# Mutating a nanobody against a plant pantoate–beta-alanine ligase-like protein

The surface covered by the nanobody consisted mainly of beta strands and adjoining loops, where acidic side chains lay among hydrophobic, aromatic and basic ones. It belonged to a pantoate–beta-alanine ligase-like protein from flowering plants (Mesangiospermae), and the sequence used may be a single domain of it.

Target sequence: MSLPINKSLSIAKFAVQTGQVSCKELINSVMQEISESGGKIDYAEIEDQESLEAVEEIKKPIVFCIAAWFGKVRLIDDIEISV

Starting nanobody: QVQLVESGGGLVQPGGSLRLSCAASGSISRNSSYGWYRQAPGKQRELVAHIRRSGRTRYADSVKGRFTISRDNAKNTVYLQMNSLKPEDTAVYYCNERHRFRYGENGEPRPGYDSWGQGTQVTVSS

A model of the two together, with the target as the first chain:
Amino acid sequence: MSLPINKSLSIAKFAVQTGQVSCKELINSVMQEISESGGKIDYAEIEDQESLEAVEEIKKPIVFCIAAWFGKVRLIDDIEISV
Amino acid sequence: QVQLVESGGGLVQPGGSLRLSCAASGSISRNSSYGWYRQAPGKQRELVAHIRRSGRTRYADSVKGRFTISRDNAKNTVYLQMNSLKPEDTAVYYCNERHRFRYGENGEPRPGYDSWGQGTQVTVSS
Repeated sequence: MSLPINKSLSIAKFAVQTGQVSCKELINSVMQEISESGGKIDYAEIEDQESLEAVEEIKKPIVFCIAAWFGKVRLIDDIEISV
Repeated sequence: QVQLVESGGGLVQPGGSLRLSCAASGSISRNSSYGWYRQAPGKQRELVAHIRRSGRTRYADSVKGRFTISRDNAKNTVYLQMNSLKPEDTAVYYCNERHRFRYGENGEPRPGYDSWGQGTQVTVSS
């Protein structure tokens, strides 16, 4: 279970549901939260749920995936976000 | 860079089971996701099952509860377990790898690539 990452992803879901459409801004805010929690980002990625392509604006349902290191432990989680 | 080879297809009776394998000739990257697609004659290729980098899975509605995708990184192999097969499952099944790097300033996307296998035929017929 990737609780620190899951928390950041849940906050991102709320941001999208309340109007955030920029993948760049969303990724940056989650990366900052994880870094402040002591994580070192391995990758952050938002993809369209249907096409599986990377997207820059959130117009259709997405998947947001994060991998980060907390010390020697690599944690990974993702979340589906409907628009 | 990764070459994908599907195997495990064949002829099976309705209600039977098959296990497809997708062997990678290179290293399976933990930064890649994998999918099984199928294409029946005269139809478009459709997603059957997908496994994300996190291990989370997604299935087409027509196969939910019957098919299971999994990956074994130690064996460089992705599997599709197909149970309770129906004639409508008859198709060529393709393995797909989608490789993405997203590491850059401000989270901007990086170029990725897809790899496809040559396919394995599954025929469900009495």

Every outcome here came from scoring the interface of a predicted structure, so neither structures nor outcomes were measured. Numbering runs sequentially along each chain, without an antibody scheme. All mutations were in the nanobody, and each trial was compared with the template, the best design up to that point.

## Trial 1: R98→Y and N106→L

Both mutations lay in CDR3. The starting nanobody could not be placed reliably on the target, so what R98 and N106 touched was unknown. The predicted effect was negative, and the template stayed. The variant, which traded a charge and an amide for greasier side chains, had no dependable pose to explain the result.

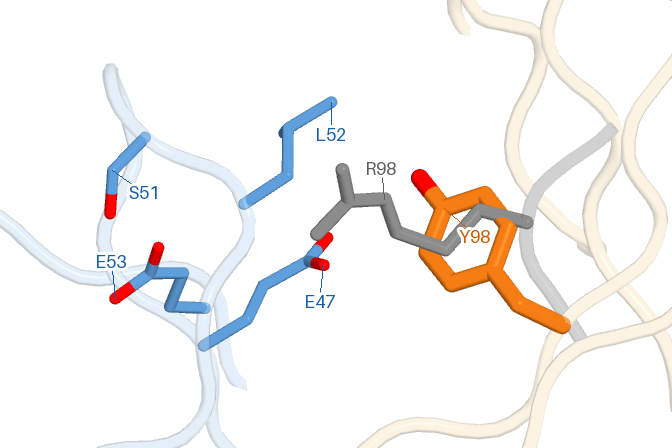
R98→Y is shown with the old side chain in gray, the new one in orange, and target E47, S51, L52 and E53 in blue. Each close-up shows one of several predicted models, with close polar atoms joined by dashes; only those that persist from model to model count as bonds in the text.

## Trial 2: R98→S and N106→F

The same CDR3 residues, their partners unknown, became a small serine and an aromatic phenylalanine. This pair was inferior by the score and was dropped. Placement remained uncertain, and neither mutation could be blamed separately.

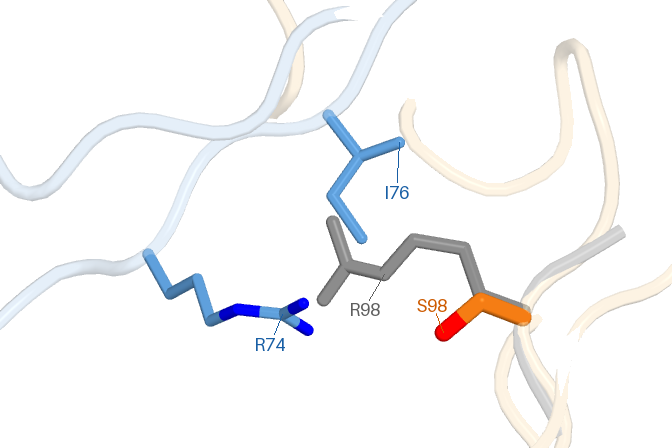
R98→S is shown near target R74 and I76, with the old binder laid onto the new pose.

## Trial 3: R52→N and S54→L

In CDR2, where no contacts could be assigned, R52 lost its charge and S54 its hydroxyl. Predicted binding was weaker, so the template was retained. The model was too uncertain to supply a reason.

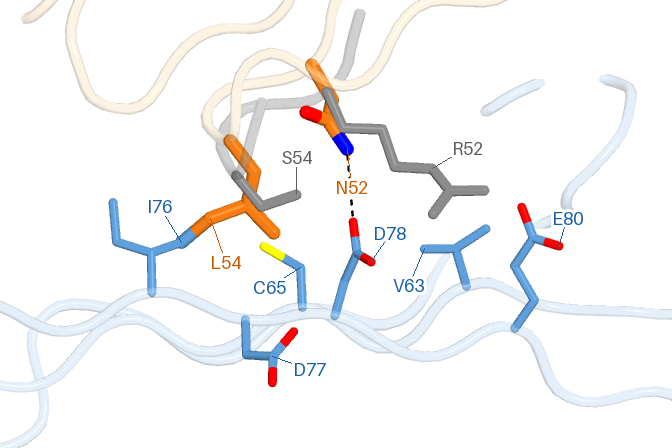
R52→N and S54→L appear with target V63, C65, I76, D77, D78 and E80.

## Trial 4: R52→Y and S54→E

These two CDR2 positions, still without known partners, received an aromatic ring and an acid. The combination was expected to hurt and was set aside. It made the loop more negative, but no trustworthy pose linked that change to a contact.

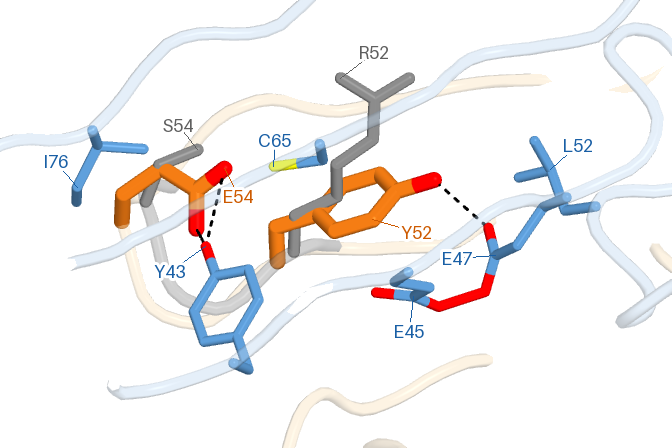
R52→Y and S54→E appear with target Y43, E45, E47, L52, C65 and I76, the old binder overlaid on the new pose.

## Trial 5: P109→R

CDR3 residue P109, which had no assignable contacts, became arginine. The predicted effect was roughly neutral, and proline stayed. Removing its backbone constraint and adding a charge left the placement unresolved.

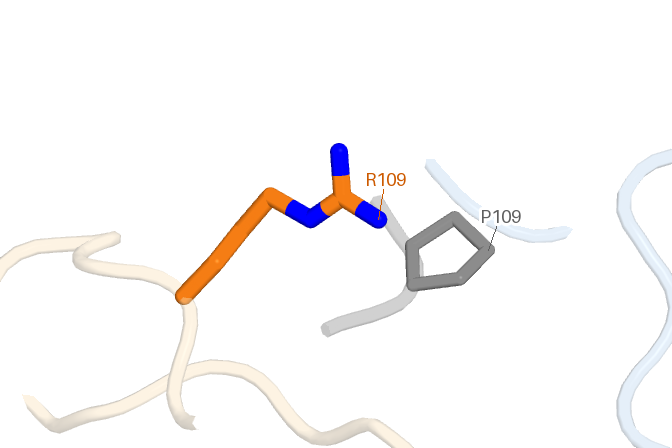
P109→R is shown with the old binder laid onto the new pose and no target residue close enough to draw.

## Trial 6: R52→D

A single mutation reversed the charge of CDR2 residue R52, whose partners were undetermined. Predicted binding weakened, and arginine was kept. No reliable pose emerged, although repulsion between aspartate and the target's acids was a plausible cause.

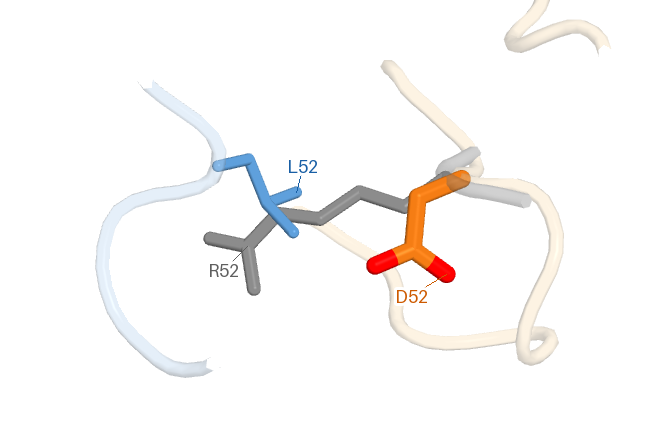
R52→D is shown near target L52, with the old binder superimposed on the new pose.

## Trial 7: R53→H

The neighboring R53, also without defined contacts, became a shorter, mostly neutral histidine. The variant was about level by the score and was not adopted. Its position was uncertain, but the result suggested that this arginine was dispensable.

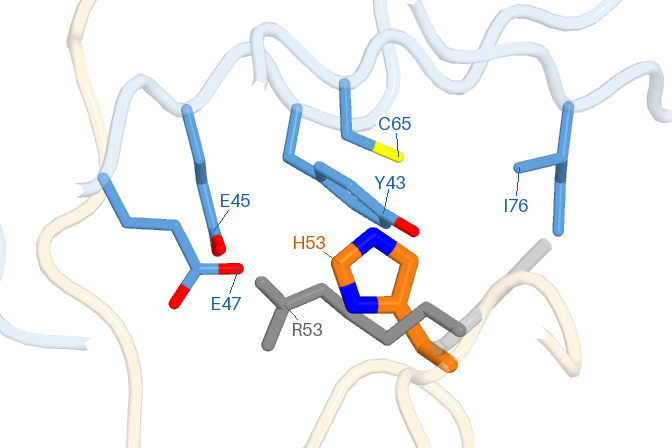
R53→H appears with target Y43, E45, E47, C65 and I76.

## Trial 8: R98→G

Glycine removed the side chain of CDR3 residue R98, whose contacts were still unknown. The predicted effect was negative, leaving the template unchanged. Without a credible pose, lost charge, lost bulk and added flexibility were all possible reasons.

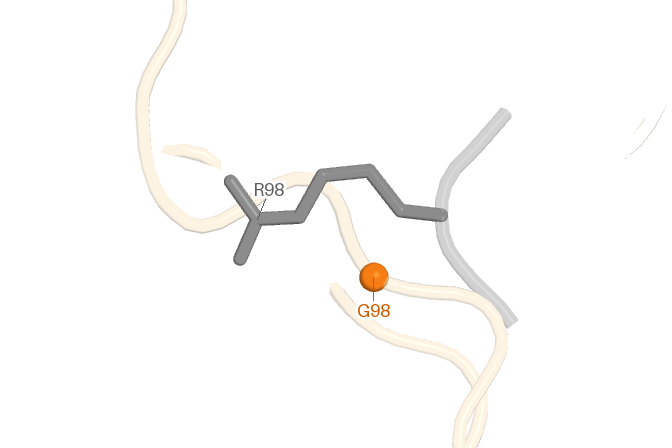
R98→G is shown with the old binder overlaid on the new pose and no target residue within drawing distance.

## Trial 9: N31→D and R58→Y

N31 in CDR1 became an acid, and R58 in CDR2 an aromatic residue. Neither had an established partner. The pair was superior by the score and became the template.

The nanobody now had an interpretable pose. D31 formed a salt bridge with target R74, and it touched and hydrogen-bonded to target Y43. Y58 rested against target Q49. Pairing an acid with a basic spot probably helped orient the binder, though this trial could not divide the credit.

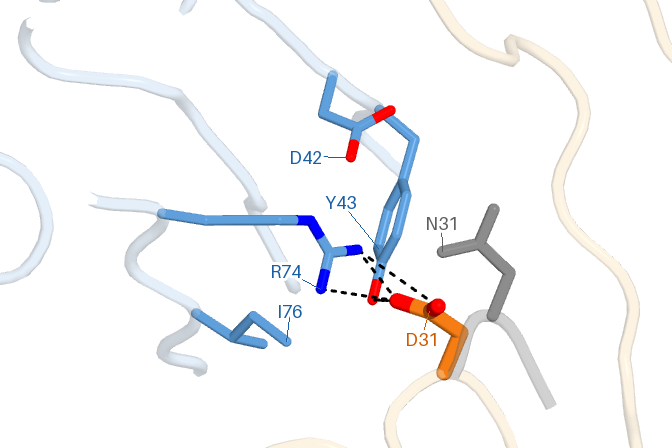
N31→D appears with target D42, Y43, R74 and I76.

## Trial 10: S54→G and Y103→F

S54 in CDR2 lay against target D77 and hydrogen-bonded to D78, while Y103 in CDR3 grazed target D42, Y43 and A44. Each mutation removed a hydroxyl. Predicted binding was weaker, and both were discarded.

F103 packed against target I27 and M31 and made a backbone hydrogen bond with A44, but G54 hardly reached D78. Binder R52 lost its salt bridge to target D78 and its packing on E80. Binder R56 came to touch E80 but lost its bridge to D77. Disruption of this CDR2 network may have outweighed the new hydrophobic contacts.

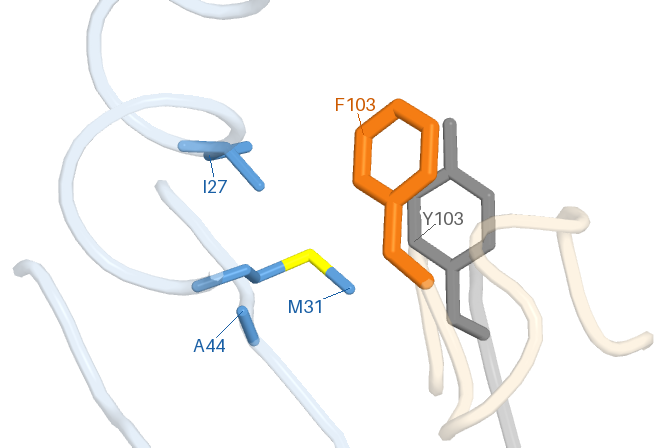
Y103→F appears with target I27, M31 and A44.

## Trial 11: R98→K and D114→T

In CDR3, R98 hydrogen-bonded to the backbone of target S51, touched L52 and formed a salt bridge with E53. Binder D114 held its negative charge close to that same glutamate. The predicted effect of the two mutations was positive, and both were carried forward.

K98 lay along target S51, L52 and E53, and T114 only brushed E53. Binder R53 gained a salt bridge to target E45, whereas binder R100 lost one to E53, and D31 and F101 stopped packing on target Y43. Relieving repulsion at 114 while keeping a cation at 98 was a likely explanation, but neither mutation was tested alone.

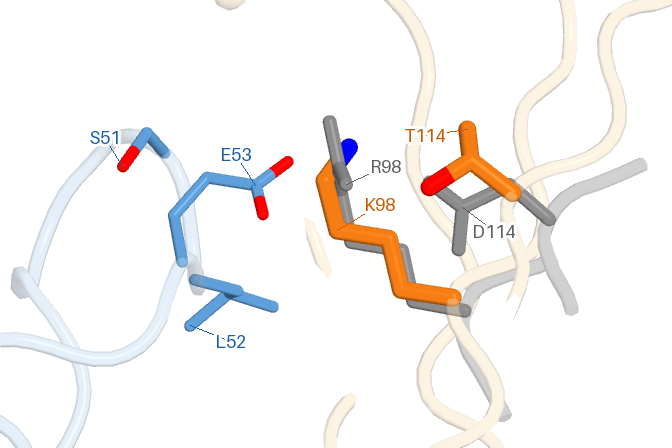
R98→K and D114→T appear with target S51, L52 and E53.

## Trial 12: Y103→K and G107→Y

Within CDR3, Y103 rested on target I27 and A44, and G107 just reached the helix residue M31 of the target. With both replaced, predicted binding was essentially unchanged, and the template stood. K103 found no lasting partner, while Y107 packed against target K24 and I27 and hydrogen-bonded to the backbone of V55. One aromatic contact may have compensated for the other.

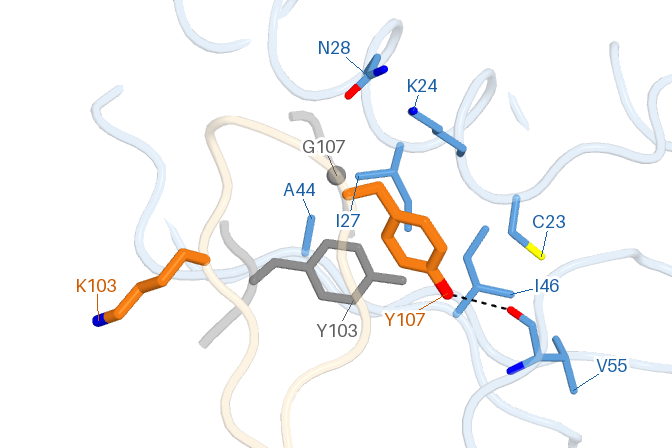
Y103→K and G107→Y appear with target residues including K24, I27, A44 and V55.

## Trial 13: D31→L

Leucine replaced the CDR1 aspartate that formed a salt bridge with target R74. Predicted binding was far weaker, and D31 was retained. L31 made no consistent contact, and binder R53 lost its packing against target C65. Because this mutation stood alone, it showed the importance of position 31, most likely through a charge pairing that leucine could not provide.

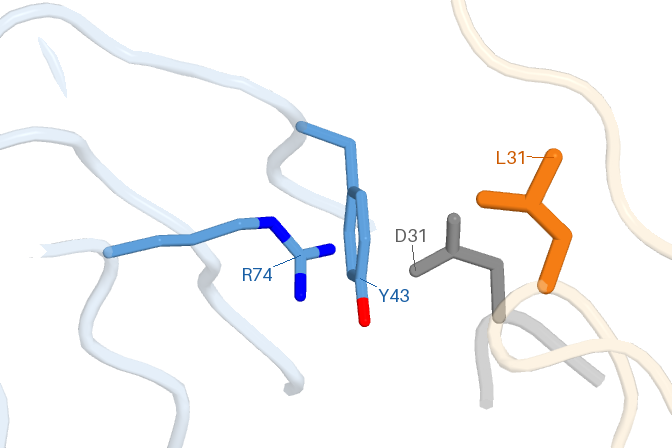
D31→L appears with target Y43 and R74.

## Trial 14: R52→K and R102→V

R52 in CDR2 packed against target V63, D78 and E80, forming salt bridges with both acids. R102 in CDR3 paired with target D42 and touched Y43, although it sat near the positive R74. The predicted effect was strongly negative, and the pair was rejected.

The nanobody could no longer be placed with confidence. Lysine kept the charge at 52 but perhaps could not span the acids as arginine's broad guanidinium group did. Valine's inability to pair with target D42 could equally have been responsible.

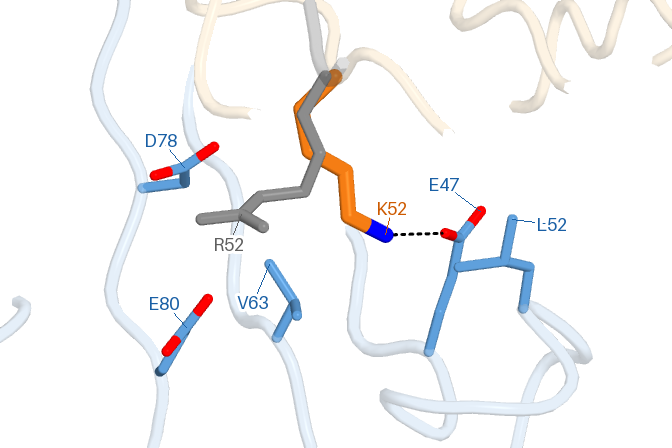
R52→K appears with target E47, L52, V63, D78 and E80.

## Trial 15: P109→R

In the current template, CDR3 residue P109 had no persistent contact with the target. Arginine was expected neither to help nor to hurt, and it was not kept. R109 formed a salt bridge with target D42, while binder R53 stopped packing on target C65. The gain and loss may have offset each other, or the new bridge may have been worth little.

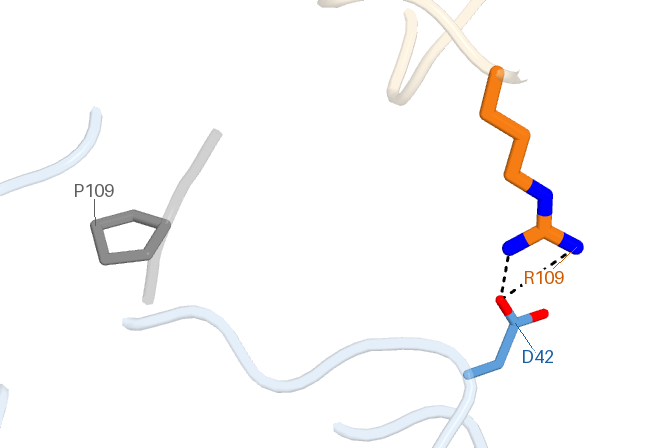
P109→R is shown near target D42, with the old binder laid onto the new pose.

## Trial 16: R30→L and R100→Y

R30 in CDR1 sat near the like charge of target R74, and R100 in CDR3 lay against target E45 in a salt bridge. The double mutant was inferior by the score, so both arginines stayed.

L30 had no stable partner. Y100 packed against target E45 and E47 and hydrogen-bonded to E47. Binder Y103 and G104 gained contacts with target D42, and K98 exchanged packing on target E53 for a hydrogen bond to the L52 backbone. However, binder R53 lost its bridges to E45 and E47. Leaving these glutamates without their cationic partners probably cost more than the new contacts returned.

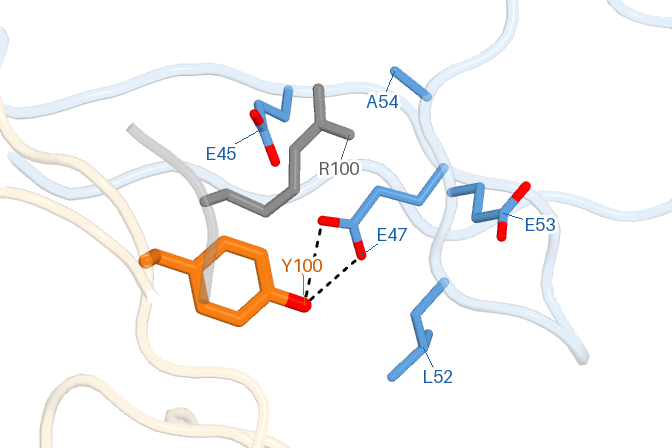
R100→Y appears with target E45, E47, L52, E53 and A54.

## Trial 17: R30→I and F101→L

Aliphatic residues replaced R30, close to target R74, and CDR3 residue F101, which skimmed target E45. Predicted binding hardly moved, and the template remained. I30 lightly touched R74, and the backbone of L101 hydrogen-bonded to E45. Losing R30 seemed tolerable here, which pointed tentatively to R100→Y as the costly mutation in the preceding trial.

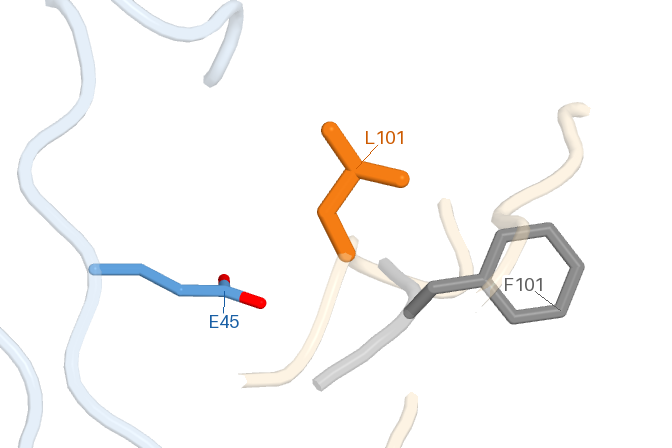
F101→L appears with target E45.

## Trial 18: R53→T

R53 in CDR2 packed against target Y43 and C65 and formed salt bridges with E45 and E47. Replacing it with a small, neutral threonine was expected to help, and the variant became the template.

T53 hydrogen-bonded to target Y43. Binder R100 now reached target C65 and paired with both E45 and E47, while binder Y103 settled against target I41 and D42. The two arginines may have been competing for one acidic patch, so that shortening one let the other fit better.

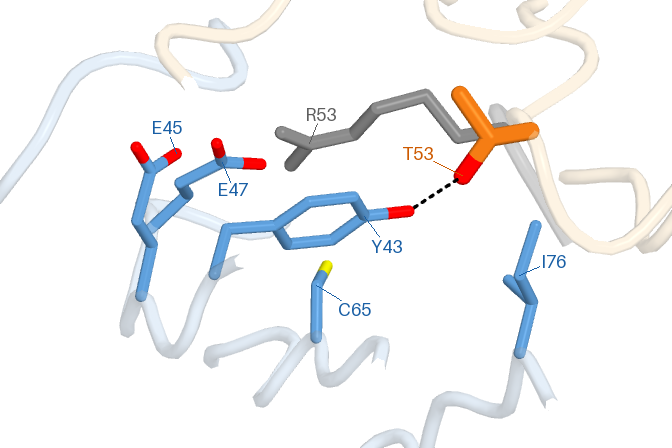
R53→T appears with target Y43, E45, E47, C65 and I76.

## The resulting nanobody

The best design came from trial 18 and carried N31→D, R53→T, R58→Y, R98→K and D114→T. Its predicted binding was far stronger than that of the start, although confidence in the modelled interface was only moderate.

Final sequence: QVQLVESGGGLVQPGGSLRLSCAASGSISRDSSYGWYRQAPGKQRELVAHIRTSGRTYYADSVKGRFTISRDNAKNTVYLQMNSLKPEDTAVYYCNEKHRFRYGENGEPRPGYTSWGQGTQVTVSS

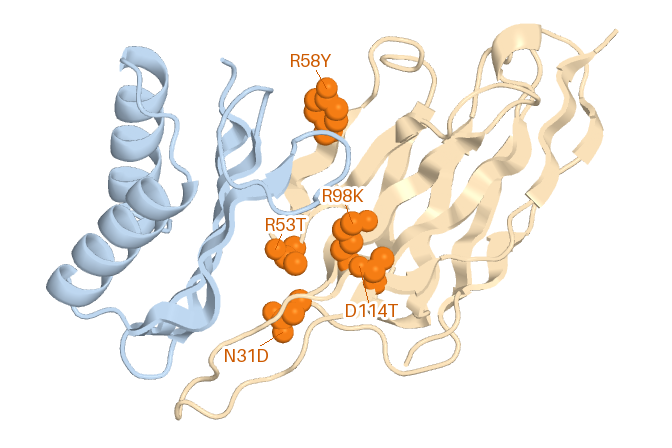
The final complex is shown with the target in pale blue, the binder in pale orange, and side chains that differ from the start as orange spheres.

## What this target wanted from a binder

The predictions favored charges matched to individual patches. The clearest case was an acid at binder position 31, facing target R74. Elsewhere the modelled interface used cations: binder R52 and R56 along target D77, D78 and E80, binder R100 at target E45 and E47, and binder K98 at target E53. Small hydroxyl residues suited positions 53 and 54, where they hydrogen-bonded to target Y43 and D78.

Around these sites, binder Y37, L47, H50 and Y58 met the target loop from Q49 to L52. The backbones of binder Y103, G104 and E105 bonded to target D42 and K40, and E105 paired with target K72. None of these contacts was tested in isolation.

The predictions argued against leucine at 31, a long arginine at 53 beside R100, and possibly an acid at 114 near target E53. Every variant that replaced R52, S54, R100 or R102, or removed the charge at 98, was also disfavored, though most carried a second mutation. Overall, they favored giving each charged patch a well-fitted partner over simply adding salt bridges.